Mutations in a minibinder against an Exiguobacterium RDD domain-containing protein

Target sequence: MMNVAVPIWKRAVASQIDQLIFQTPAKLVEKTIRKKLFPGKEVKRYYLPTLVTMAGEMYFLLNKNGQTIGDQVVGIKVVSQDGRPLSLEQVVKRTLYKDVVYPATLGLPLLKALQQIKSGKDMELPHDEFAHTKLISTR

Starting binder sequence: DLAYYQLFQPQFDFAAVFLSDEEIIERAKAEIKIIKEMIDSPDYSEEQKRGARAMLILNERALEAAQA

Computed backbone of the complex, before any changes:
């Protein structure tokens, strides 16, 4: 297992790729369906993107070597901090923190993590701390 | 600063699933105050301030969208 620091730009690019794969298509599907079923009603809030993003992330982390599609593209993966394979519990905890806690708090834990970064250390993301996971480089 | 924006941006897109427009306005205003104090403080490194500026932009966009 490689313990190479993951640059912030790889994490950012992976995040954007996954948004295009999961969040954006789900939003378009929901918008289209709701406009067909309820013509003339304004669509202000979308729920399918959250559901698809969570389901997709859980599926890929469990079944595809700890990697979403974005992770595979940039050469990173999610592993357990203790060296064991990712468990279902770890994947669920990580995903819920990312896709429920962050939006429900407008990113407050991320802001606190930024305030607590020590000089020369990588920022440890709260969802990885919560789930006892970490990112590593695969290339 | 772009990398932090791209990293954090998807989580902000889901805020309207869990928060009303008024809750978004209230929380964004509170976070913007904290972030501006952080940016102006000598106690934080440039790396921290890069992340803070990205968070500032995201909170300002969330505030504007909720007020529209």
């Amino acid at each position: 297992m490689m313990n190479v620091a993951v640059p912030i730009w790889k994490r950012a690019v992976a995040s954007q790729i996954d948004q295009l794969i999961f969040q954006t298509p789900a939003k378009l599907v929901e918008k289209t369906i709701r406009k067909k079923l309820f013509p003339g009603k304004e669509v202000k809030r979308y729920y399918l993107p959250t559901l698809v993003t969570m389901a997709g992330e859980m599926y890929f982390l469990l079944n595809k070597n700890g990697q979403t599609i974005g992770d595979q593209v940039v050469g990173i993966k999610v592993v357990s901090q203790d060296g064991r394979p990712l468990s279902l519990e770890q994947v669920v905890k990580r995903t819920l923190y990312k896709d429920v806690v962050y939006p429900a708090t407008l990113g407050l834990p991320l802001l606190k993590a930024l305030q607590q970064i020590k000089s020369g250390k990588d920022m440890e993301l709260p969802h990885d701390e919560f789930a006892h996971t970490k990112l590593i480089s695969t290339r | 600063d772009l990398a932090y924006y791209q990293l954090f941006q998807p989580q902000f897109d889901f805020a309207a699933v869990f928060l009303s427009d008024e809750e978004i306005i209230e929380r964004a205003k509170a976070e913007i105050k904290i972030i501006k104090e952080m940016i102006d403080s000598p106690d934080y490194s440039e790396e921290q301030k890069r992340g803070a500026r990205a968070m500032l932009i995201l909170n300002e966009r969330a505030l504007e969208a909720a007020q529209a």

The site on this RDD protein was largely helical. The 68-residue binder laid its first helix across target residues from Ile8 to Gln23, around Thr50, and from Val100 to Gly107. Its second and third helices met the target's Leu106 to Ile117. All structures, and all gains, losses and ties described here, were computed rather than measured.

Each design was compared with the parent, the best sequence up to that point. Mutated residues always belong to the binder, and the partners they touch belong to the target.

1. F8Y and A16L altered Phe8, which lay against target Leu110, Leu114 and Met123, and Ala16, which touched Arg45 and formed a backbone hydrogen bond to it. The pair was predicted to be harmless but no help, and the parent was kept. Tyr8 retained only Leu110, while Leu16 preserved the bond and reached Lys44, so gains and losses may have cancelled.

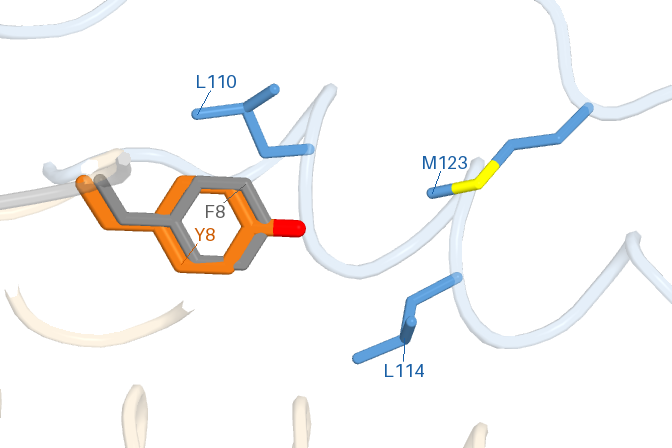
F8Y beside target Leu110, Leu114 and Met123, with the old side chain gray, the new one orange and the target's residues blue. In every panel, a dashed line is a polar contact in that particular model; the text goes by what most predictions agree on, which may be fewer bonds.

2. A3E and P10M replaced Ala3, next to target Ile8, and Pro10, which only grazed Ser15, Gln16, Gln19 and Gln23. The ranking hardly moved, and neither mutation was retained. Glu3 added Trp9 and Met10 reached Gln23 and Thr53, but the binder's hydrogen bonds from Gln6 to Gln16 and from Gln9 to Gln19 disappeared, perhaps offsetting the extra packing.

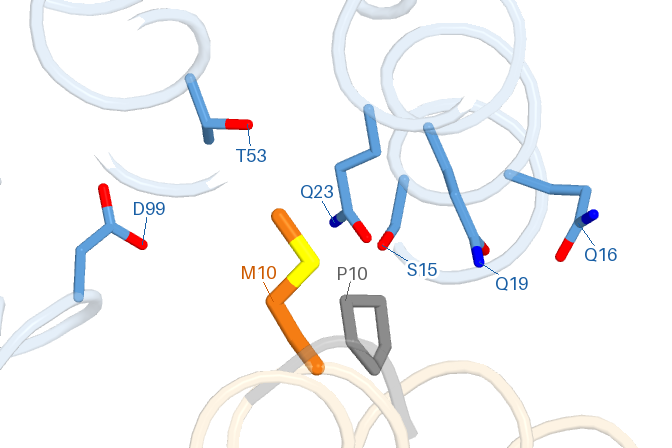
P10M among target Ser15, Gln16, Gln19, Gln23 and Thr53.

3. V17Y and N59Y enlarged Val17, which rested on target Tyr47, and Asn59, at the fringe of Leu106. This design ranked worse and was dropped. Tyr17 added Thr50, and Tyr59 hydrogen-bonded to the Leu106 backbone. Binder Phe8, Glu31 and Met55 each lost a partner, however, suggesting that the rings disturbed the fit elsewhere.

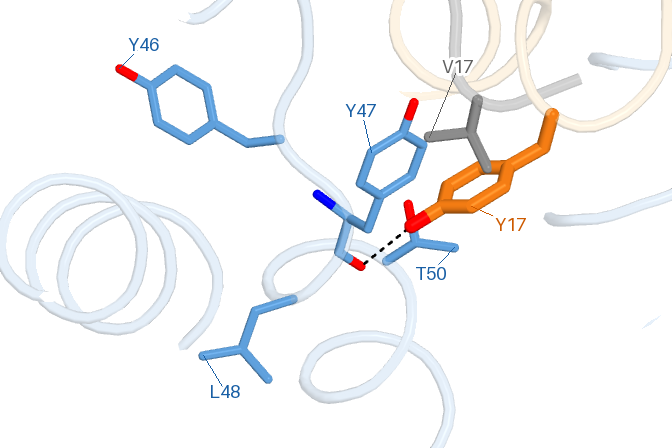
V17Y near target Tyr46, Tyr47, Leu48 and Thr50.

4. F14R and A16P changed Phe14, nestled among target Gln23, Pro49, Thr50, Thr53 and Pro103, and Ala16, beside Arg45. The calculation strongly disfavored the pair and could not place the binder reliably. Burying a charge where the phenyl ring had been was a plausible cause, though the proline's share could not be separated.

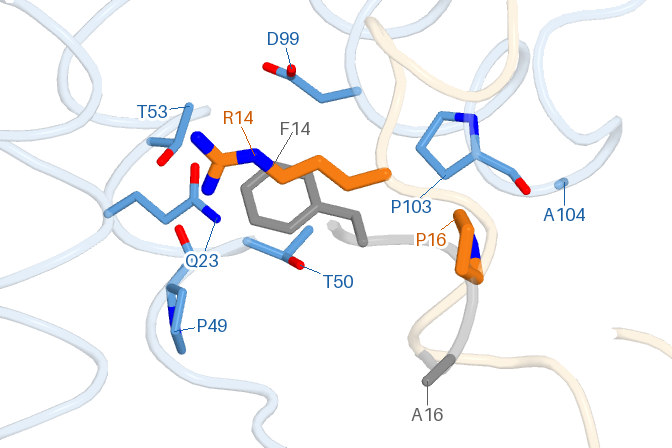
F14R and A16P laid onto the parent's pose, with target Gln23, Pro49, Thr50, Thr53 and Pro103.

5. A15G and E31D shortened Ala15, which scarcely met target Pro103 and Leu106, and Glu31, which leaned on Leu106 and Leu108. Together they were predicted to destabilize the complex and were discarded. Asp31 fell almost out of reach of the leucines, and binder Ile34 lost Leu111. Reduced packing may have contributed, as may the poorer helix-forming tendency of both new residues.

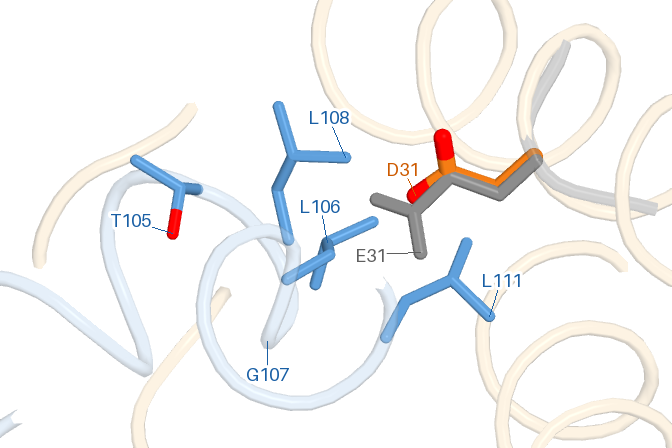
E31D beside target Thr105, Leu106, Leu108 and Leu111.

6. F18E and I35R put charges in place of Phe18, seated on target Thr50, Val100, Pro103 and Ala104, and Ile35, which touched Leu111. The design ranked far below the parent, with no dependable binding geometry. Both patches were mostly nonpolar and probably offered little compensation for stripping water from a charge.

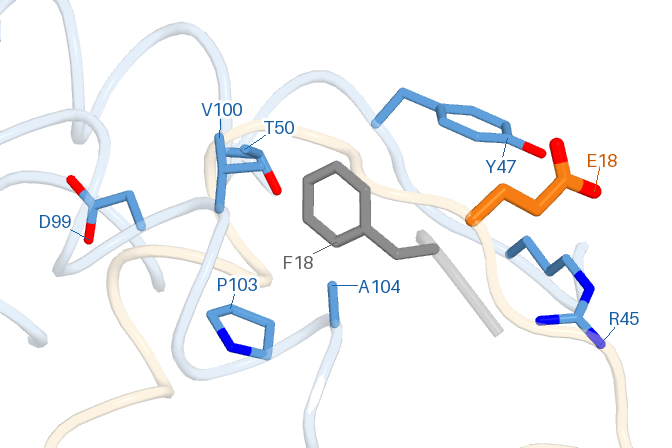
F18E laid onto the parent's pose, near target Thr50, Val100, Pro103 and Ala104.

7. Q9N and M38L modified Gln9, hydrogen-bonded to target Gln16 and Gln19, and Met38, which contacted Leu114 and Gln115. Although chemically conservative, the pair was predicted to be very harmful, and the binder's position became uncertain. Each substitution shortened a side chain, so reach may have mattered at either position.

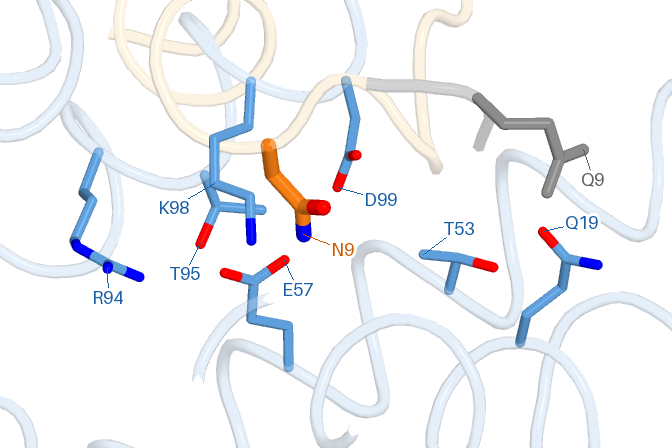
Q9N laid onto the parent's pose, near target Gln19, Lys98 and Asp99.

8. A15G and F18V trimmed the peripheral Ala15 and the Phe18 ring that covered target Thr50, Val100, Pro103 and Ala104. A large destabilization was predicted, and no trustworthy arrangement emerged. Because A15G had appeared in the milder loss of design 5, suspicion fell on Val18, which was nonpolar but probably too small for this patch.

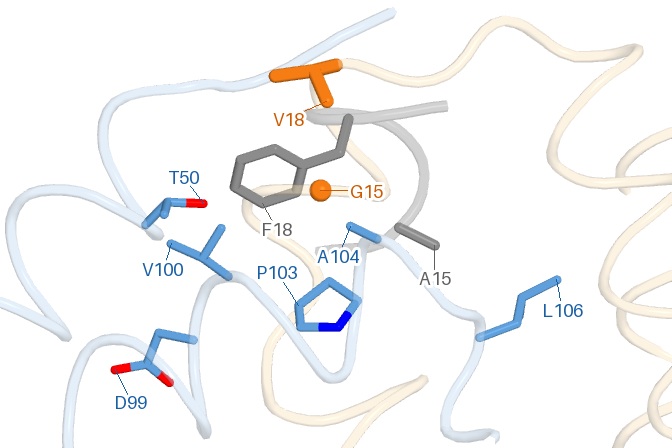
F18V and A15G laid onto the parent's pose, with target Thr50, Val100, Pro103, Ala104 and Leu106.

9. E31R and M55W replaced Glu31, on target Leu106 and Leu108, and Met55, on Gly107 and Leu111. The result ranked much worse, without a credible model of the complex, and the starting sequence remained the parent. A rigid indole may have been too bulky so near the Gly107 backbone, although the charge reversal could also have been responsible.

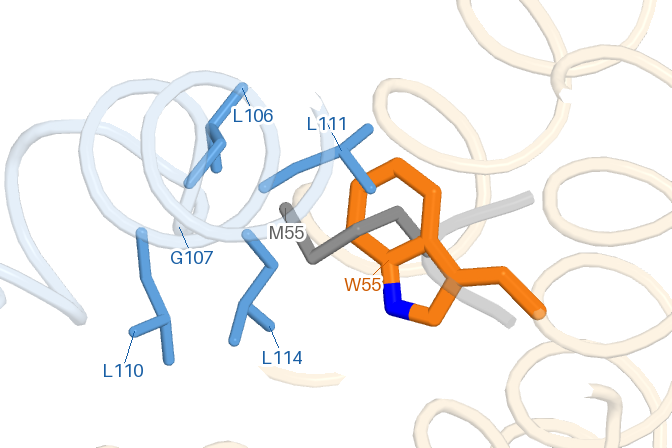
M55W facing target Leu106, Gly107, Leu110, Leu111 and Leu114.

10. Q6G and F14M changed Gln6, which touched target Ala12 and Gln16, and Phe14, surrounded by Gln23, Pro49, Thr50, Thr53 and Pro103. The calculation favored this design, and it became the parent. Gly6 kept a backbone hydrogen bond to Gln16, while Met14 lay against Gln23, Thr50, Asp99 and Pro103. Binder Leu7, Pro10 and Gln11 gained contacts, though Gln9 lost its bond to Gln19. The slimmer residues may have let the first helix settle better, but neither was tested alone.

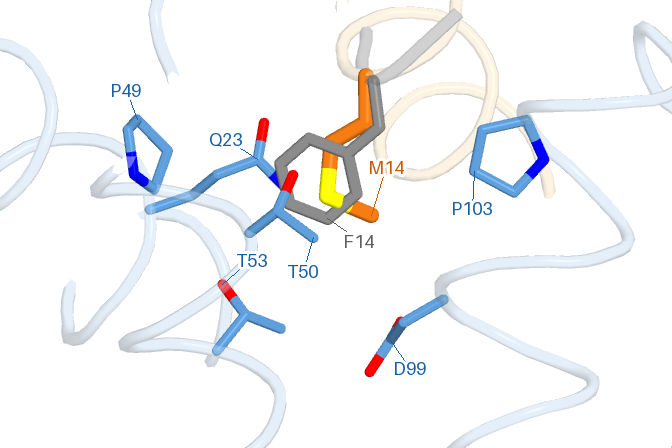
F14M among target Gln23, Pro49, Thr50, Thr53, Asp99 and Pro103.

11. L7E and A16P were made at Leu7, now against target Arg11 and Ala12, and Ala16, whose backbone bonded to Arg45. The combination was predicted to be severely harmful and was rejected. The binder could not be positioned with confidence, leaving no contacts to explain the loss.

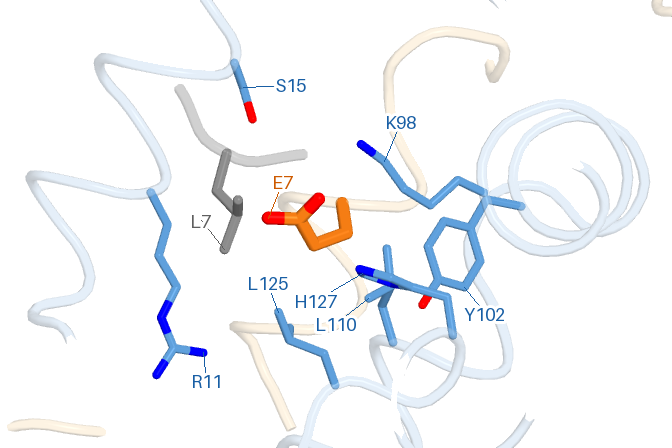
L7E laid onto the parent's pose, near target Arg11, Ser15 and Leu125.

12. L19E and Q48V altered Leu19, which touched target Ala104 and bonded through its backbone to Arg45, and Gln48, which met Ile117 and hydrogen-bonded to the backbone of Leu114 and Gln115. This design was disfavored and set aside. Glu19 kept the same partners, whereas Val48 touched Leu114 and Ile117 without hydrogen bonding. Losing the amide's hold on the target backbone was the likelier cause.

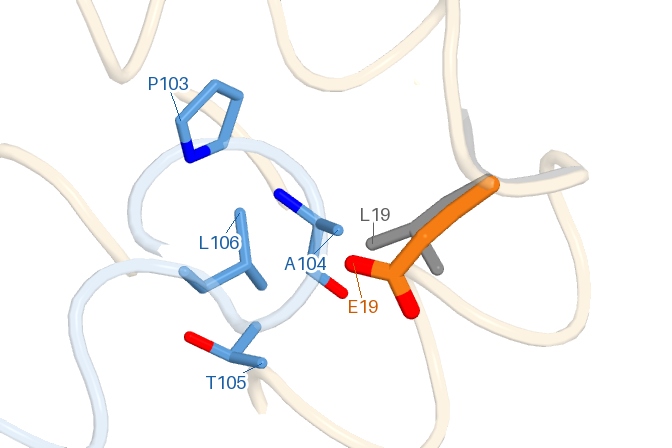
L19E beside target Pro103, Ala104, Thr105 and Leu106.

13. I34E and N59H replaced Ile34, on target Leu111, and Asn59, only loosely near Leu106. The predicted effect was neutral, so the parent stood. Glu34 still touched Leu111 and added a salt bridge to Lys112 and a hydrogen bond to Gln115, while His59 bonded to the Leu106 backbone. These bonds may merely have replaced bonds to water.

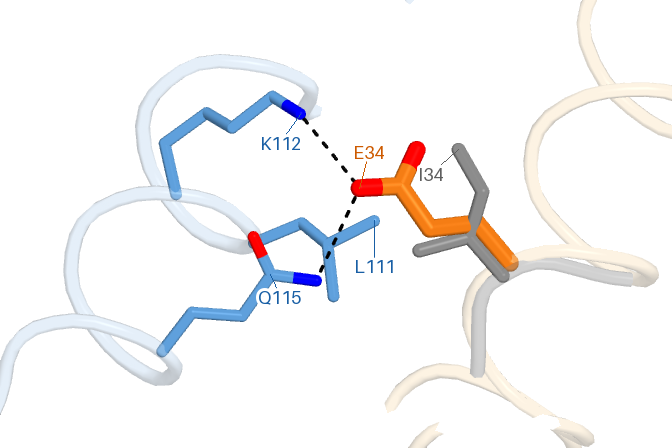
I34E with target Leu111, Lys112 and Gln115.

14. L7E and D13E introduced glutamates at Leu7, against target Arg11 and Ala12, and Asp13, hydrogen-bonded to Gln19. They were predicted to stabilize the complex and were carried forward. Glu7 kept its packing and gained a salt bridge to Arg11 and a backbone hydrogen bond to Ser15. The longer Glu13 reached both Gln19 and Gln23, and binder Gln9 recovered its bond to Gln19. Better polar pairing probably helped, and design 11 could no longer be blamed on Glu7 alone.

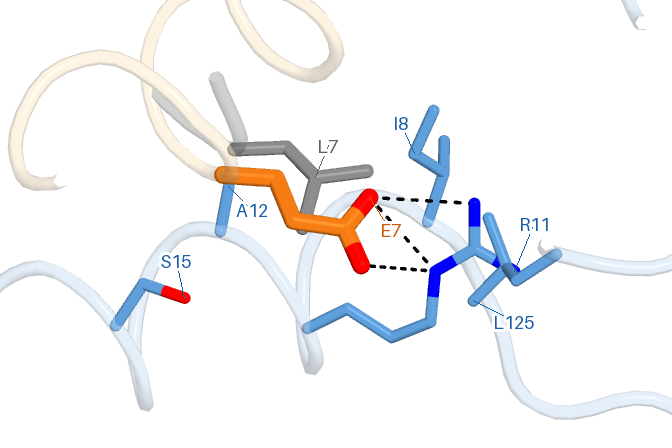
L7E among target Ile8, Arg11, Ala12, Ser15 and Leu125.

15. E7W and E31W exchanged Glu7, paired with target Arg11 and Ser15, and Glu31, on Leu106 and Leu108, for tryptophans. The design ranked below the parent and was abandoned. Trp7 spread over Ile8, Arg11, Ala12, Met123 and Leu125, and Trp31 bonded to the Thr105 backbone. The added surface apparently failed to make up for losing the salt bridge, the Ser15 bond and binder Phe8's contacts with Tyr102 and His127.

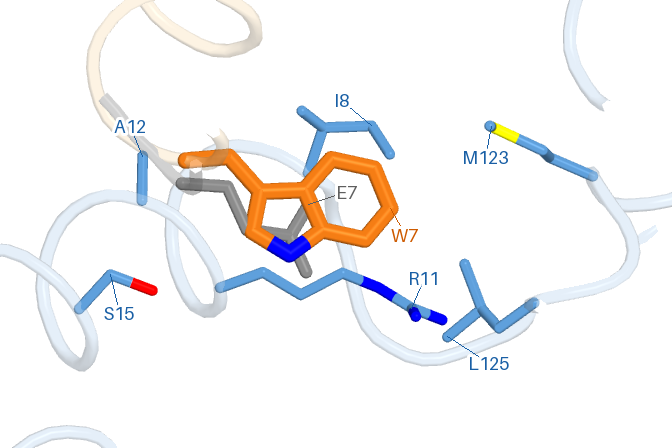
E7W among target Ile8, Arg11, Ala12, Ser15, Met123 and Leu125.

16. A16P and N59H changed Ala16, backbone-bonded to target Arg45, and Asn59, at the edge of Leu106. The calculation showed no clear preference, and the parent was retained. Pro16 preserved the Arg45 bond, and His59 again bonded to the Leu106 backbone. Proline was thus tolerated here, even alongside Glu7, so the loss in design 11 seemed to depend on sequence context.

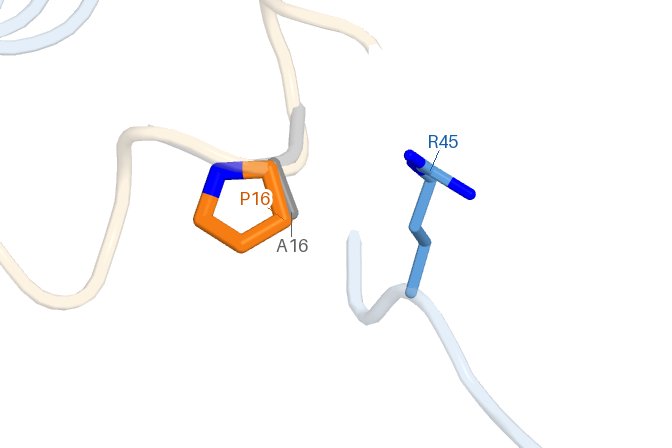
A16P beside target Arg45.

The best sequence was design 14, carrying Q6G, L7E, D13E and F14M. It ranked far above the start and had a confidently predicted interface.

Final binder sequence: DLAYYGEFQPQFEMAAVFLSDEEIIERAKAEIKIIKEMIDSPDYSEEQKRGARAMLILNERALEAAQA

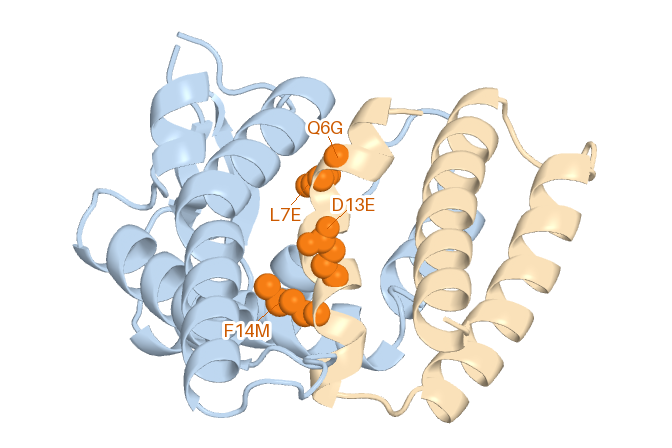
The final complex, with the target pale blue, the binder pale orange and the side chains that differ from the start as orange spheres.

For this target, the predictions favored a first helix with polar and nonpolar contacts side by side. Binder Glu7 paired with target Arg11, while binder Gln9 and Glu13 reached the target's cluster of Gln16, Gln19 and Gln23. Glycine sufficed at binder position 6. The surface around target Thr50 and Pro103 suited large nonpolar side chains, with methionine at position 14 and phenylalanine at 18. On the other helices, the favored design kept binder Glu31, Ile35, Met38 and Met55 against the target's leucine-rich stretch, and Gln48 bonded to its backbone. Binder positions 3, 10, 16, 34 and 59 accepted some variation without predicted gain.

The calculation disfavored designs that put charges at positions 14, 18 or 35, shortened residues 9, 18, 31, 38 or 48, or brought bulky rings to 7, 17, 31, 55 or 59. Because mutations came in pairs, these individual preferences remained inferences, and extra contacts alone did not ensure a better ranking.